# Designing a minibinder against a Croceicoccus Roadblock/LAMTOR2 domain-containing protein

The target was a Roadblock/LAMTOR2 domain-containing protein from Croceicoccus.

Target sequence: MAHATEVLHGFADLCRSLRYATILTDDGFEVASLSGEDNQNRRMASMASSMQALGDAVARDLRIGGSEYIIIAAETGYVIQLRVPEHMMVLAAHFDSAETVGKALSVARLAVSNMRALERDRAA

Starting binder: SEVRIERDRVRIFLRPNGELEIIIPLDDGGVVTITIKFSRSSEVIARALEERGYDVRPVEVDGEPRLDVRPRN

The predicted pose of the binder on its target:
Amino acid sequence: MAHATEVLHGFADLCRSLRYATILTDDGFEVASLSGEDNQNRRMASMASSMQALGDAVARDLRIGGSEYIIIAAETGYVIQLRVPEHMMVLAAHFDSAETVGKALSVARLAVSNMRALERDRAA
Amino acid sequence: SEVRIERDRVRIFLRPNGELEIIIPLDDGGVVTITIKFSRSSEVIARALEERGYDVRPVEVDGEPRLDVRPRN
């Protein structure tokens, strides 16, 4: 918990356009989040979990492996969802439109890598 | 039960890099785009879609190749 929250704070330090970030289990349980406790943030996390579950269900039904990431884009910004492979978790992050998708995805991948590294250190 | 994707207004494309692109027009004239990157090649994904009853046709959008995906019914 505190570990996952620390990863999210580092993520926010790297990307100024970040509005919200959460780490969810594959079954939708919130492990950590950056934003203050708010029903809107819970609603957004629930929506992200549903989209991830849908992407995974499609991949499983078609036998095309797994989903690597999901990007939802609109006029005011976008959401990036990225799998944390070894931990059965998903990083979901909301950015305003000031950041490029490529940079946001790159920084999100770094956050996932940091999460994986810290969990390995605790196990070792 | 009322909120759902209108099939005739939704466009689905598959890009050569294996990204599935779902374009959803909104009532106010805006658009939401959902992109899902799968771990398999576009050829594998296209075959899987065809096996599930989708029509998959090559098209060009702004000079870029894509596969247009539609329910065959």
């Amino acid at each position: 918990m505190a570990h996952a929250t620390e990863v999210l704070h580092g993520f926010a330090d790297l990307c100024r356009s970040l509005r919200y970030a959460t780490i969810l289990t594959d079954d939708g349980f919130e492990v950590a989040s950056l934003s203050g406790e708010d029903n809107q943030n819970r609603r957004m996390a629930s929506m992200a979990s549903s989209m991830q579950a849908l992407g995974d269900a499609v991949a499983r039904d078609l036998r095309i492996g797994g989903s690597e990431y999901i990007i939802i884009a609109a006029e005011t910004g976008y959401v990036i969802q990225l799998r944390v492979p070894e931990h059965m978790m998903v990083l979901a992050a909301h950015f305003d439109s000031a950041e490029t998708v490529g940079k946001a995805l790159s920084v999100a991948r770094l956050a996932v890598s940091n999460m994986r590294a810290l969990e390995r250190d605790r196990a070792a | 039960s009322e909120v759902r994707i209108e099939r005739d207004r939704v466009r689905i494309f598959l890009r050569p890099n294996g990204e599935l692109e779902i374009i959803i027009p909104l009532d106010d004239g805006g658009v939401v785009t959902i992109t899902i990157k799968f771990s398999r090649s576009s050829e594998v994904i296209a075959r899987a879609l065809e096996e599930r009853g989708y029509d998959v046709r090559p098209v060009e959008v702004d000079g870029e190749p894509r596969l247009d995906v539609r329910p065959r019914n």

Every structure and binding outcome described here came from computational prediction rather than measurement.

## Strand 3 and its neighbours

Trial 1 made the binder changes K37->R, F38->I, V44->K and L49->A. On strand 3, K37 had paired its backbone with target E68 and Y69 and formed a salt bridge to E68, while F38 lay against target V58, A59, I64 and S67. On helix 2, V44 had grazed target I64 and L49 had met target L62. The changes rendered the binder far less sticky in the prediction. No reliable bound arrangement emerged, possibly because smaller side chains at 38 and 49 left hydrophobic surface uncovered.

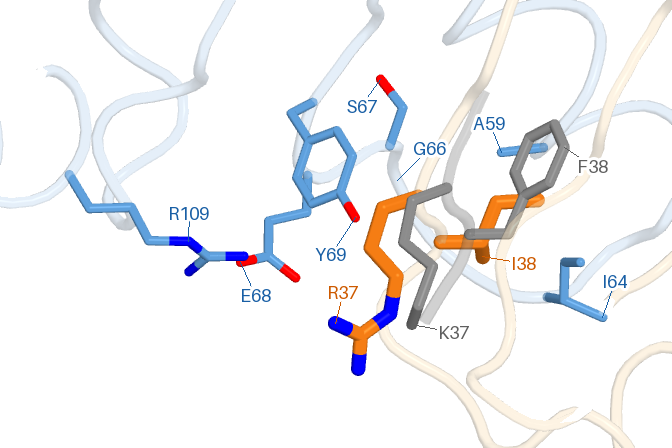
K37->R and F38->I are shown with old side chains in gray, new ones in orange, and target residues including I64, E68 and Y69 in blue. In every panel, a dashed line is a polar contact in that particular model; only those that persist from model to model count as bonds in the text.

Trial 2 paired E19->F, at a strand 2 residue hydrogen-bonded to target Y69, with K37->H beside target E68 and Y69. This form was predicted to grip far less tightly and could not be placed with confidence. Disturbing both partners of target Y69 may have been responsible.

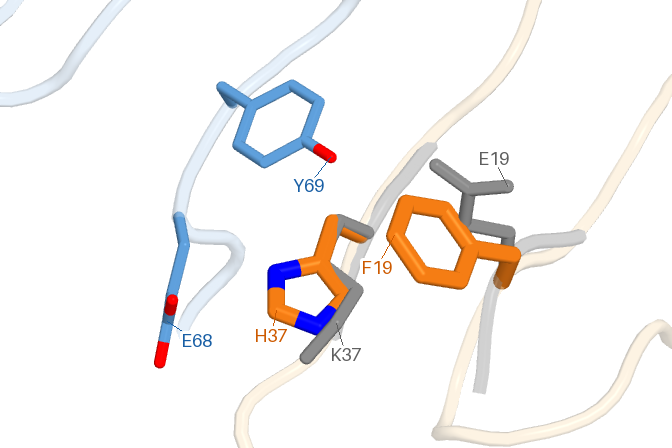
K37->H and E19->F appear beside target E68 and Y69.

Trial 3 combined E19->K and K37->R, both at contacts with target Y69, with F38->H and L49->V, at contacts with target I64 and L62 respectively. Under these changes, predicted binding was far worse, and the docking was uncertain. Histidine is more polar than phenylalanine and valine is shorter than leucine, so weaker hydrophobic packing was one plausible cause.

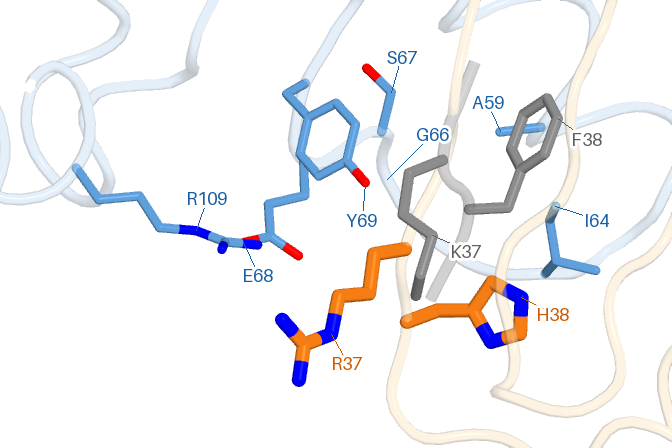
K37->R and F38->H are drawn near target A59, I64, E68 and Y69.

Trial 4 introduced T33->Y, T35->F, F38->Q and A48->N. The threonines had paired through their backbones with target A73 and I71, F38 had covered the patch around target V58, and A48 had touched target L62. The set rendered the modelled binder far less sticky. No dependable complex resulted, perhaps because two polar amides had replaced nonpolar contacts.

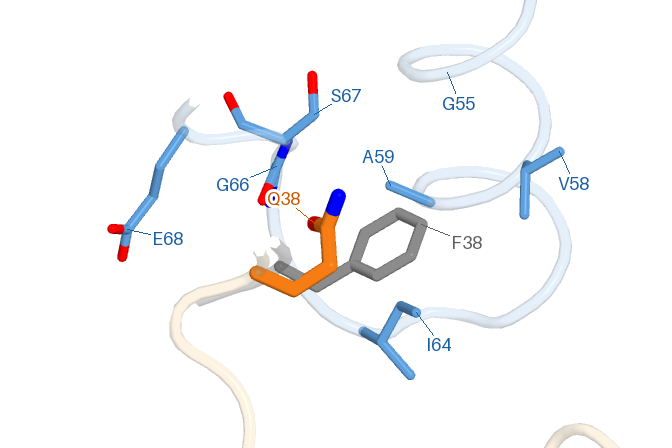
F38->Q is laid onto the earlier pose, among target V58, A59, I64 and S67.

Trial 5 made I34->R, F38->D, R40->I and R52->E. I34 had rested on target I72, F38 and R40 had both touched target I64, and R52 had formed a salt bridge with target D61. This form was expected to grip far less tightly, and its position was unresolved. Burying new charges would probably be costly, and binder E52 could have repelled target D61.

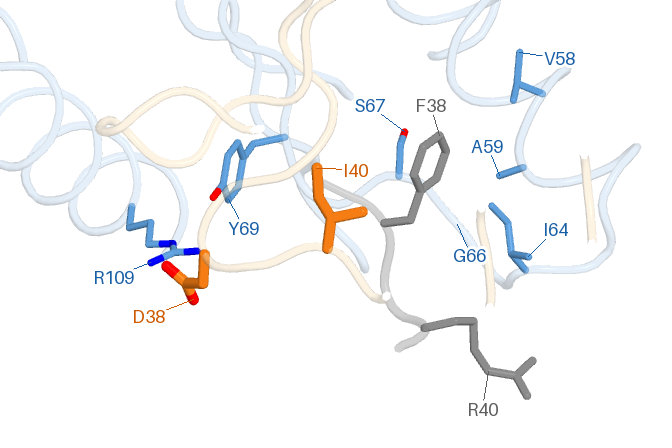
F38->D and R40->I are superimposed on the earlier pose, near target V58, I64 and G66.

## Side chains over the target's strand and helix

Trial 6 made E19->I at the hydrogen bond to target Y69, T33->Y opposite target A73, and A48->G and L49->Y against target L62. Under these changes, computed binding was essentially unaffected, and the starting design remained the incumbent. Binder Y33 kept the backbone bond and Y49 the packing, whereas I19 and G48 only brushed their partners. Binder K37 lost its salt bridge to target E68, suggesting that this charge pair was dispensable.

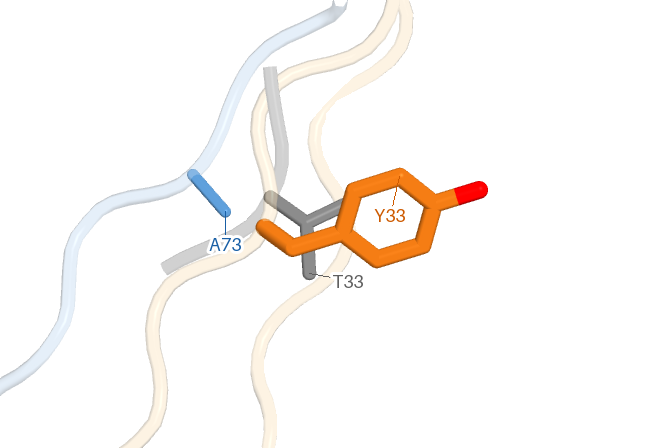
T33->Y is shown opposite target A73.

Trial 7 joined K37->H, beside target E68 and Y69, to R52->I, where arginine had bonded to target D61 and leaned on target L62. The pair rendered the binder less sticky in the prediction, leaving no trustworthy arrangement. Both changes removed a long, positive side chain near a target acid, though their effects could not be separated.

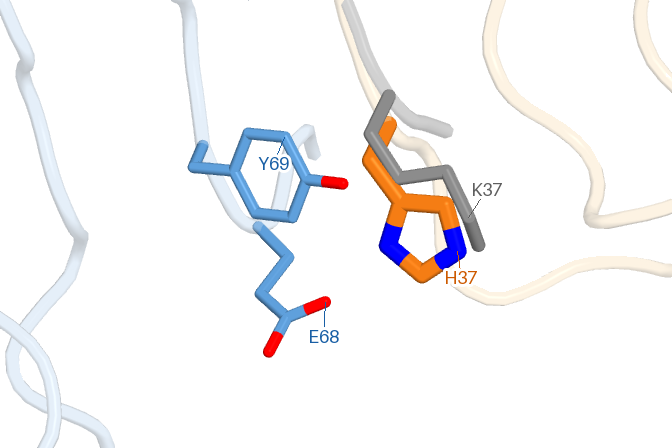
K37->H appears with target E68 and Y69.

Trial 8 made I34->N and I36->W, at residues that had rested on target I72 and I70 respectively. This form was predicted to grip about as tightly and was not kept. Binder N34 made only glancing contact, while W36 retained target I70 and reached target L54 and G55. The gain at one position may have offset the loss at the other.

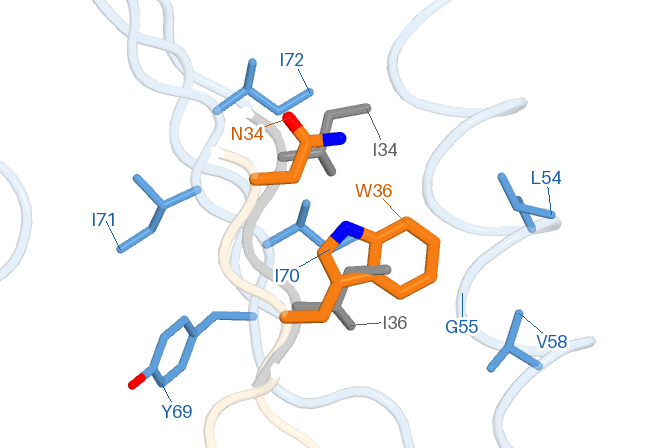
I36->W and I34->N are drawn with target L54, G55, I70 and I72.

Trial 9 combined V32->L, T33->V, I36->A and F38->W. V32 had skimmed target I72 to A74, T33 had paired with target A73, I36 had touched target I70, and F38 had lain between target V58 and I64. Under this set, predicted binding was worse, with no convincing placement. Alanine may have left a cavity, or tryptophan may have been too bulky for its site.

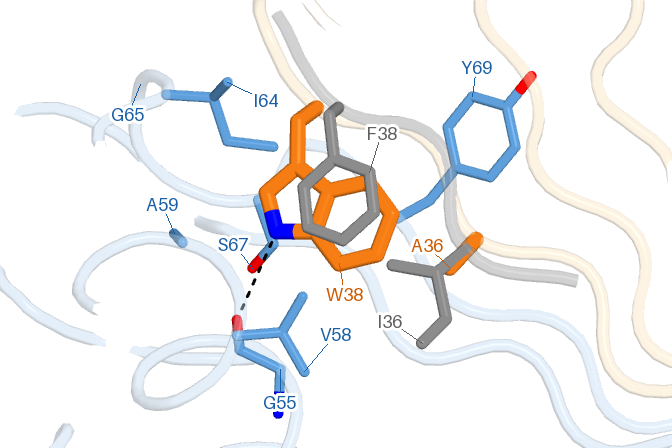
F38->W and I36->A are shown near target G55, V58, A59 and I64.

## The loop after strand 3 and its flanks

Trial 10 made S39->K and R40->S in the binder's loop. S39 had hydrogen-bonded to the backbone of target G66, and R40 had lain against target I64. The pair rendered the modelled binder far stickier, and this design became the incumbent. K39 kept the backbone bond and added packing against target G65, whose backbone formed a hydrogen bond with binder S40. Glycines leave their backbone accessible, so the new loop probably fitted this stretch more closely, although neither change was tested alone.

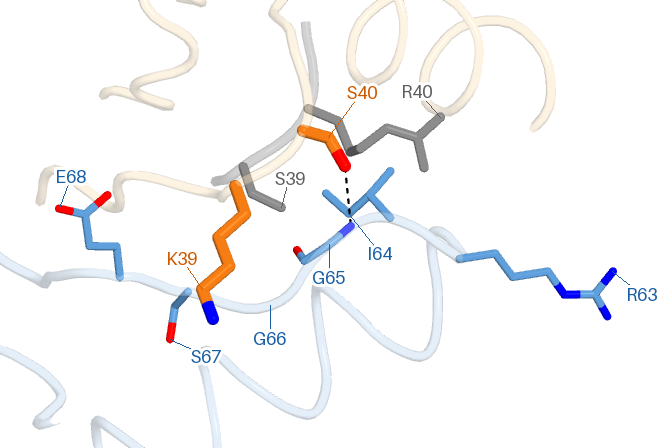
S39->K and R40->S appear alongside target I64, G65 and G66.

Trial 11 applied T33->V, K37->T, F38->Q and A48->Q, at residues whose contacts had included target A73, Y69, V58 and L62 respectively. This form was predicted to grip far less tightly than the new incumbent, and no secure docking was found. As in trial 4, polar side chains at binder positions 38 and 48 probably suited the hydrophobic surface poorly.

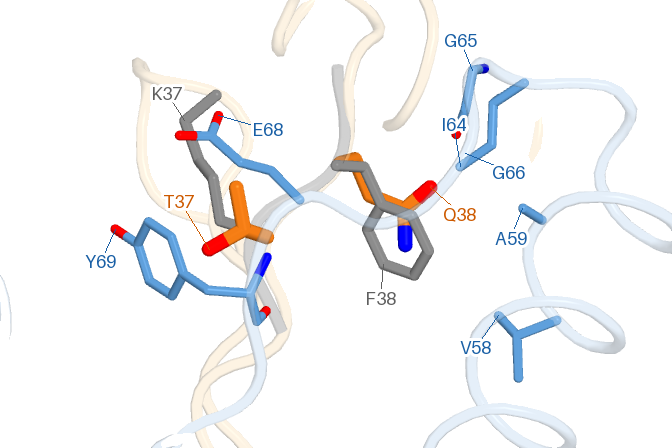
F38->Q and K37->T are laid onto the earlier pose, near target V58, I64, E68 and Y69.

Trial 12 made V31->M, T35->W, S40->Y and I45->V. V31 had grazed target A73 to E75, T35 and S40 had bonded to target I71 and G65, and I45 had touched target I64. Under these changes, computed binding was worse. Binder W35 gained packing against target I71 and A73, as did Y40 against target I64 and G65. However, binder V45 lost steady contact and K39 lost its backbone bond to target G66, and these losses may have outweighed the added surface.

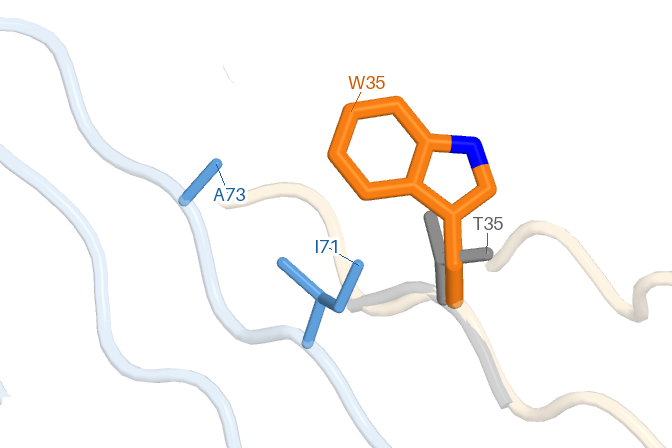
T35->W is drawn with target I71 and A73.

## Around the target's helix

Trial 13 paired T35->I, at the backbone bond to target I71, with L49->F against target L62. The changes rendered the binder stickier in the prediction and were carried forward. Both positions kept their contacts, while binder I34 shifted from target I72 to M51. Isoleucine favors strands and phenylalanine offers a broad nonpolar face, so either could have helped.

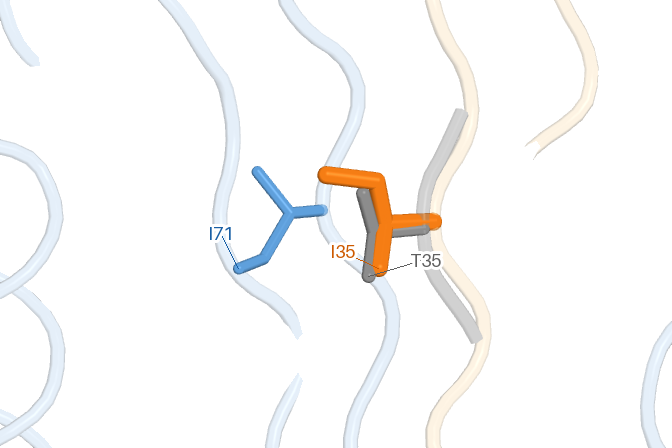
T35->I is shown opposite target I71.

Trial 14 introduced E2->L and E6->F in helix 1, F13->Y in strand 1 and R57->K in strand 4. None of the old residues had touched the target steadily. This form was predicted to grip more tightly and became the incumbent. Binder L2 now lay against target V58, D61 and L62, while binder I36 gained packing with target L54 and G55, and R52 with target D61. Replacing an acid with leucine near this partly acidic, mostly nonpolar surface was the likeliest cause, but the other three changes, though still out of contact, could have contributed.

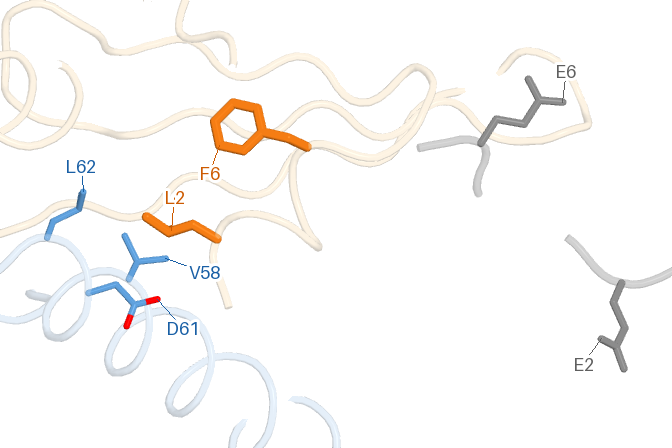
E2->L and E6->F are shown with target V58, D61 and L62, the old binder laid onto the new pose.

Trial 15 made R11->E, Y13->F, S42->T and V44->E. Of these binder residues, only V44 had reached the target, lightly, at I64. Under this set, predicted binding was about the same, and the incumbent stood. None of the new side chains made steady contact, which probably explained the tolerance, although binder S40 picked up packing against target I64.

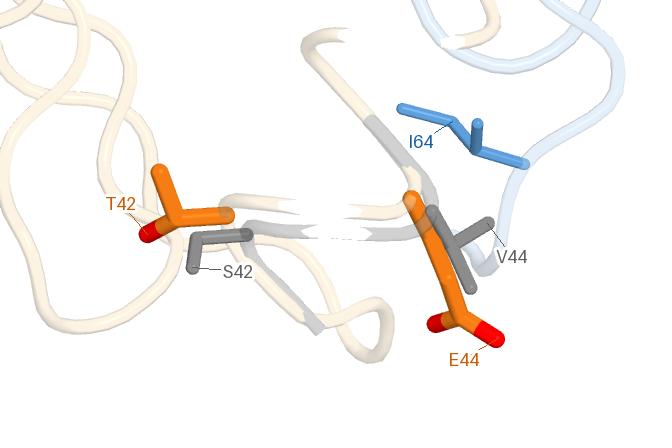
V44->E and S42->T are drawn with target I64.

Trial 16 combined F38->Y, on the patch formed by target V58, A59, I64 and S67, with S40->E, at the hydrogen bond to target G65. The pair rendered the modelled binder about as sticky as before and was not retained. Y38 preserved the ring's packing and bonded to the backbone of target G55, and E40 kept its position's hydrogen bond. Binder K39 lost its contacts with target G65 and G66, and E19 its packing against target Y69, perhaps cancelling any gain.

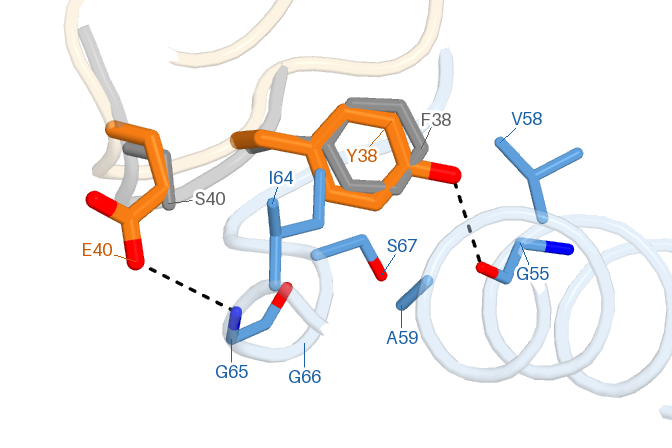
F38->Y and S40->E appear among target G55, V58, I64 and G65.

Trial 17 made L2->H, where leucine had covered target V58, D61 and L62, and F38->L, on the adjoining patch around target A59. This form was predicted to grip far less tightly. Binder H2 made no steady contact, and L38 no longer reached target A59. Binder K39 gained some packing, but S40 lost its bond to target G65 and I45 its contact with target I64. Weakening two neighbouring hydrophobic contacts probably loosened the wider interface.

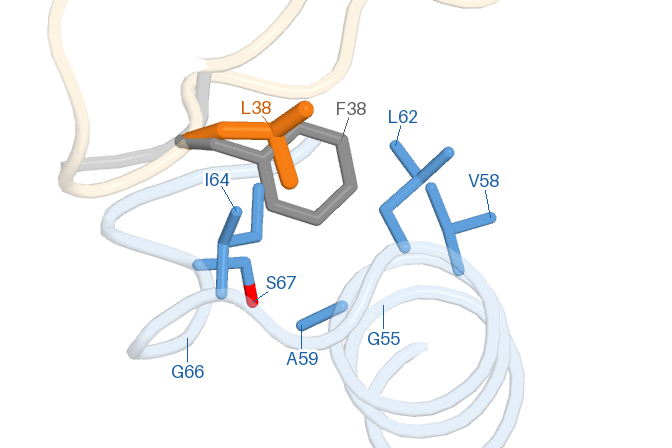
F38->L is shown with target V58, A59, I64 and S67.

## The interface as a whole

The best design came from trial 14 and was predicted to bind far better than the start, with a confidently modelled interface. It carried E2->L, E6->F, F13->Y, T35->I, S39->K, R40->S, L49->F and R57->K.

Final binder: SLVRIFRDRVRIYLRPNGELEIIIPLDDGGVVTIIIKFKSSSEVIARAFEERGYDVKPVEVDGEPRLDVRPRN

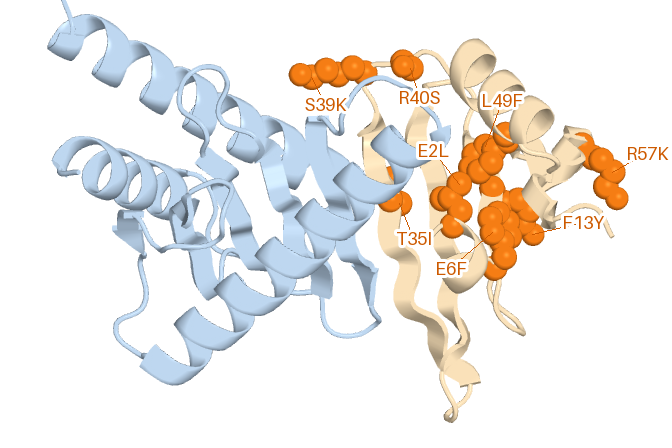
The final complex is shown with the target in pale blue, the binder in pale orange, and side chains that differ from the start as orange spheres.

The predictions favored a binder strand that paired its backbone, at positions 33, 35 and 37, with the target strand from E68 to A73, supported by nonpolar side chains at 34 and 36. They favored phenylalanine at binder position 38, with tyrosine apparently tolerated, and hydrophobic cover of target V58, L62 and I64 from binder L2, I45, A48 and F49. Binder K39 and S40 together suited target G65 and G66, and binder R52 remained beside target D61.

The predictions disfavored every design that replaced binder K37, placed anything other than phenylalanine or tyrosine at 38, or shortened the side chain at 36, 45 or 49, although those changes always came with others. Added bulk was not favored when it came at the expense of the backbone bond to target G66.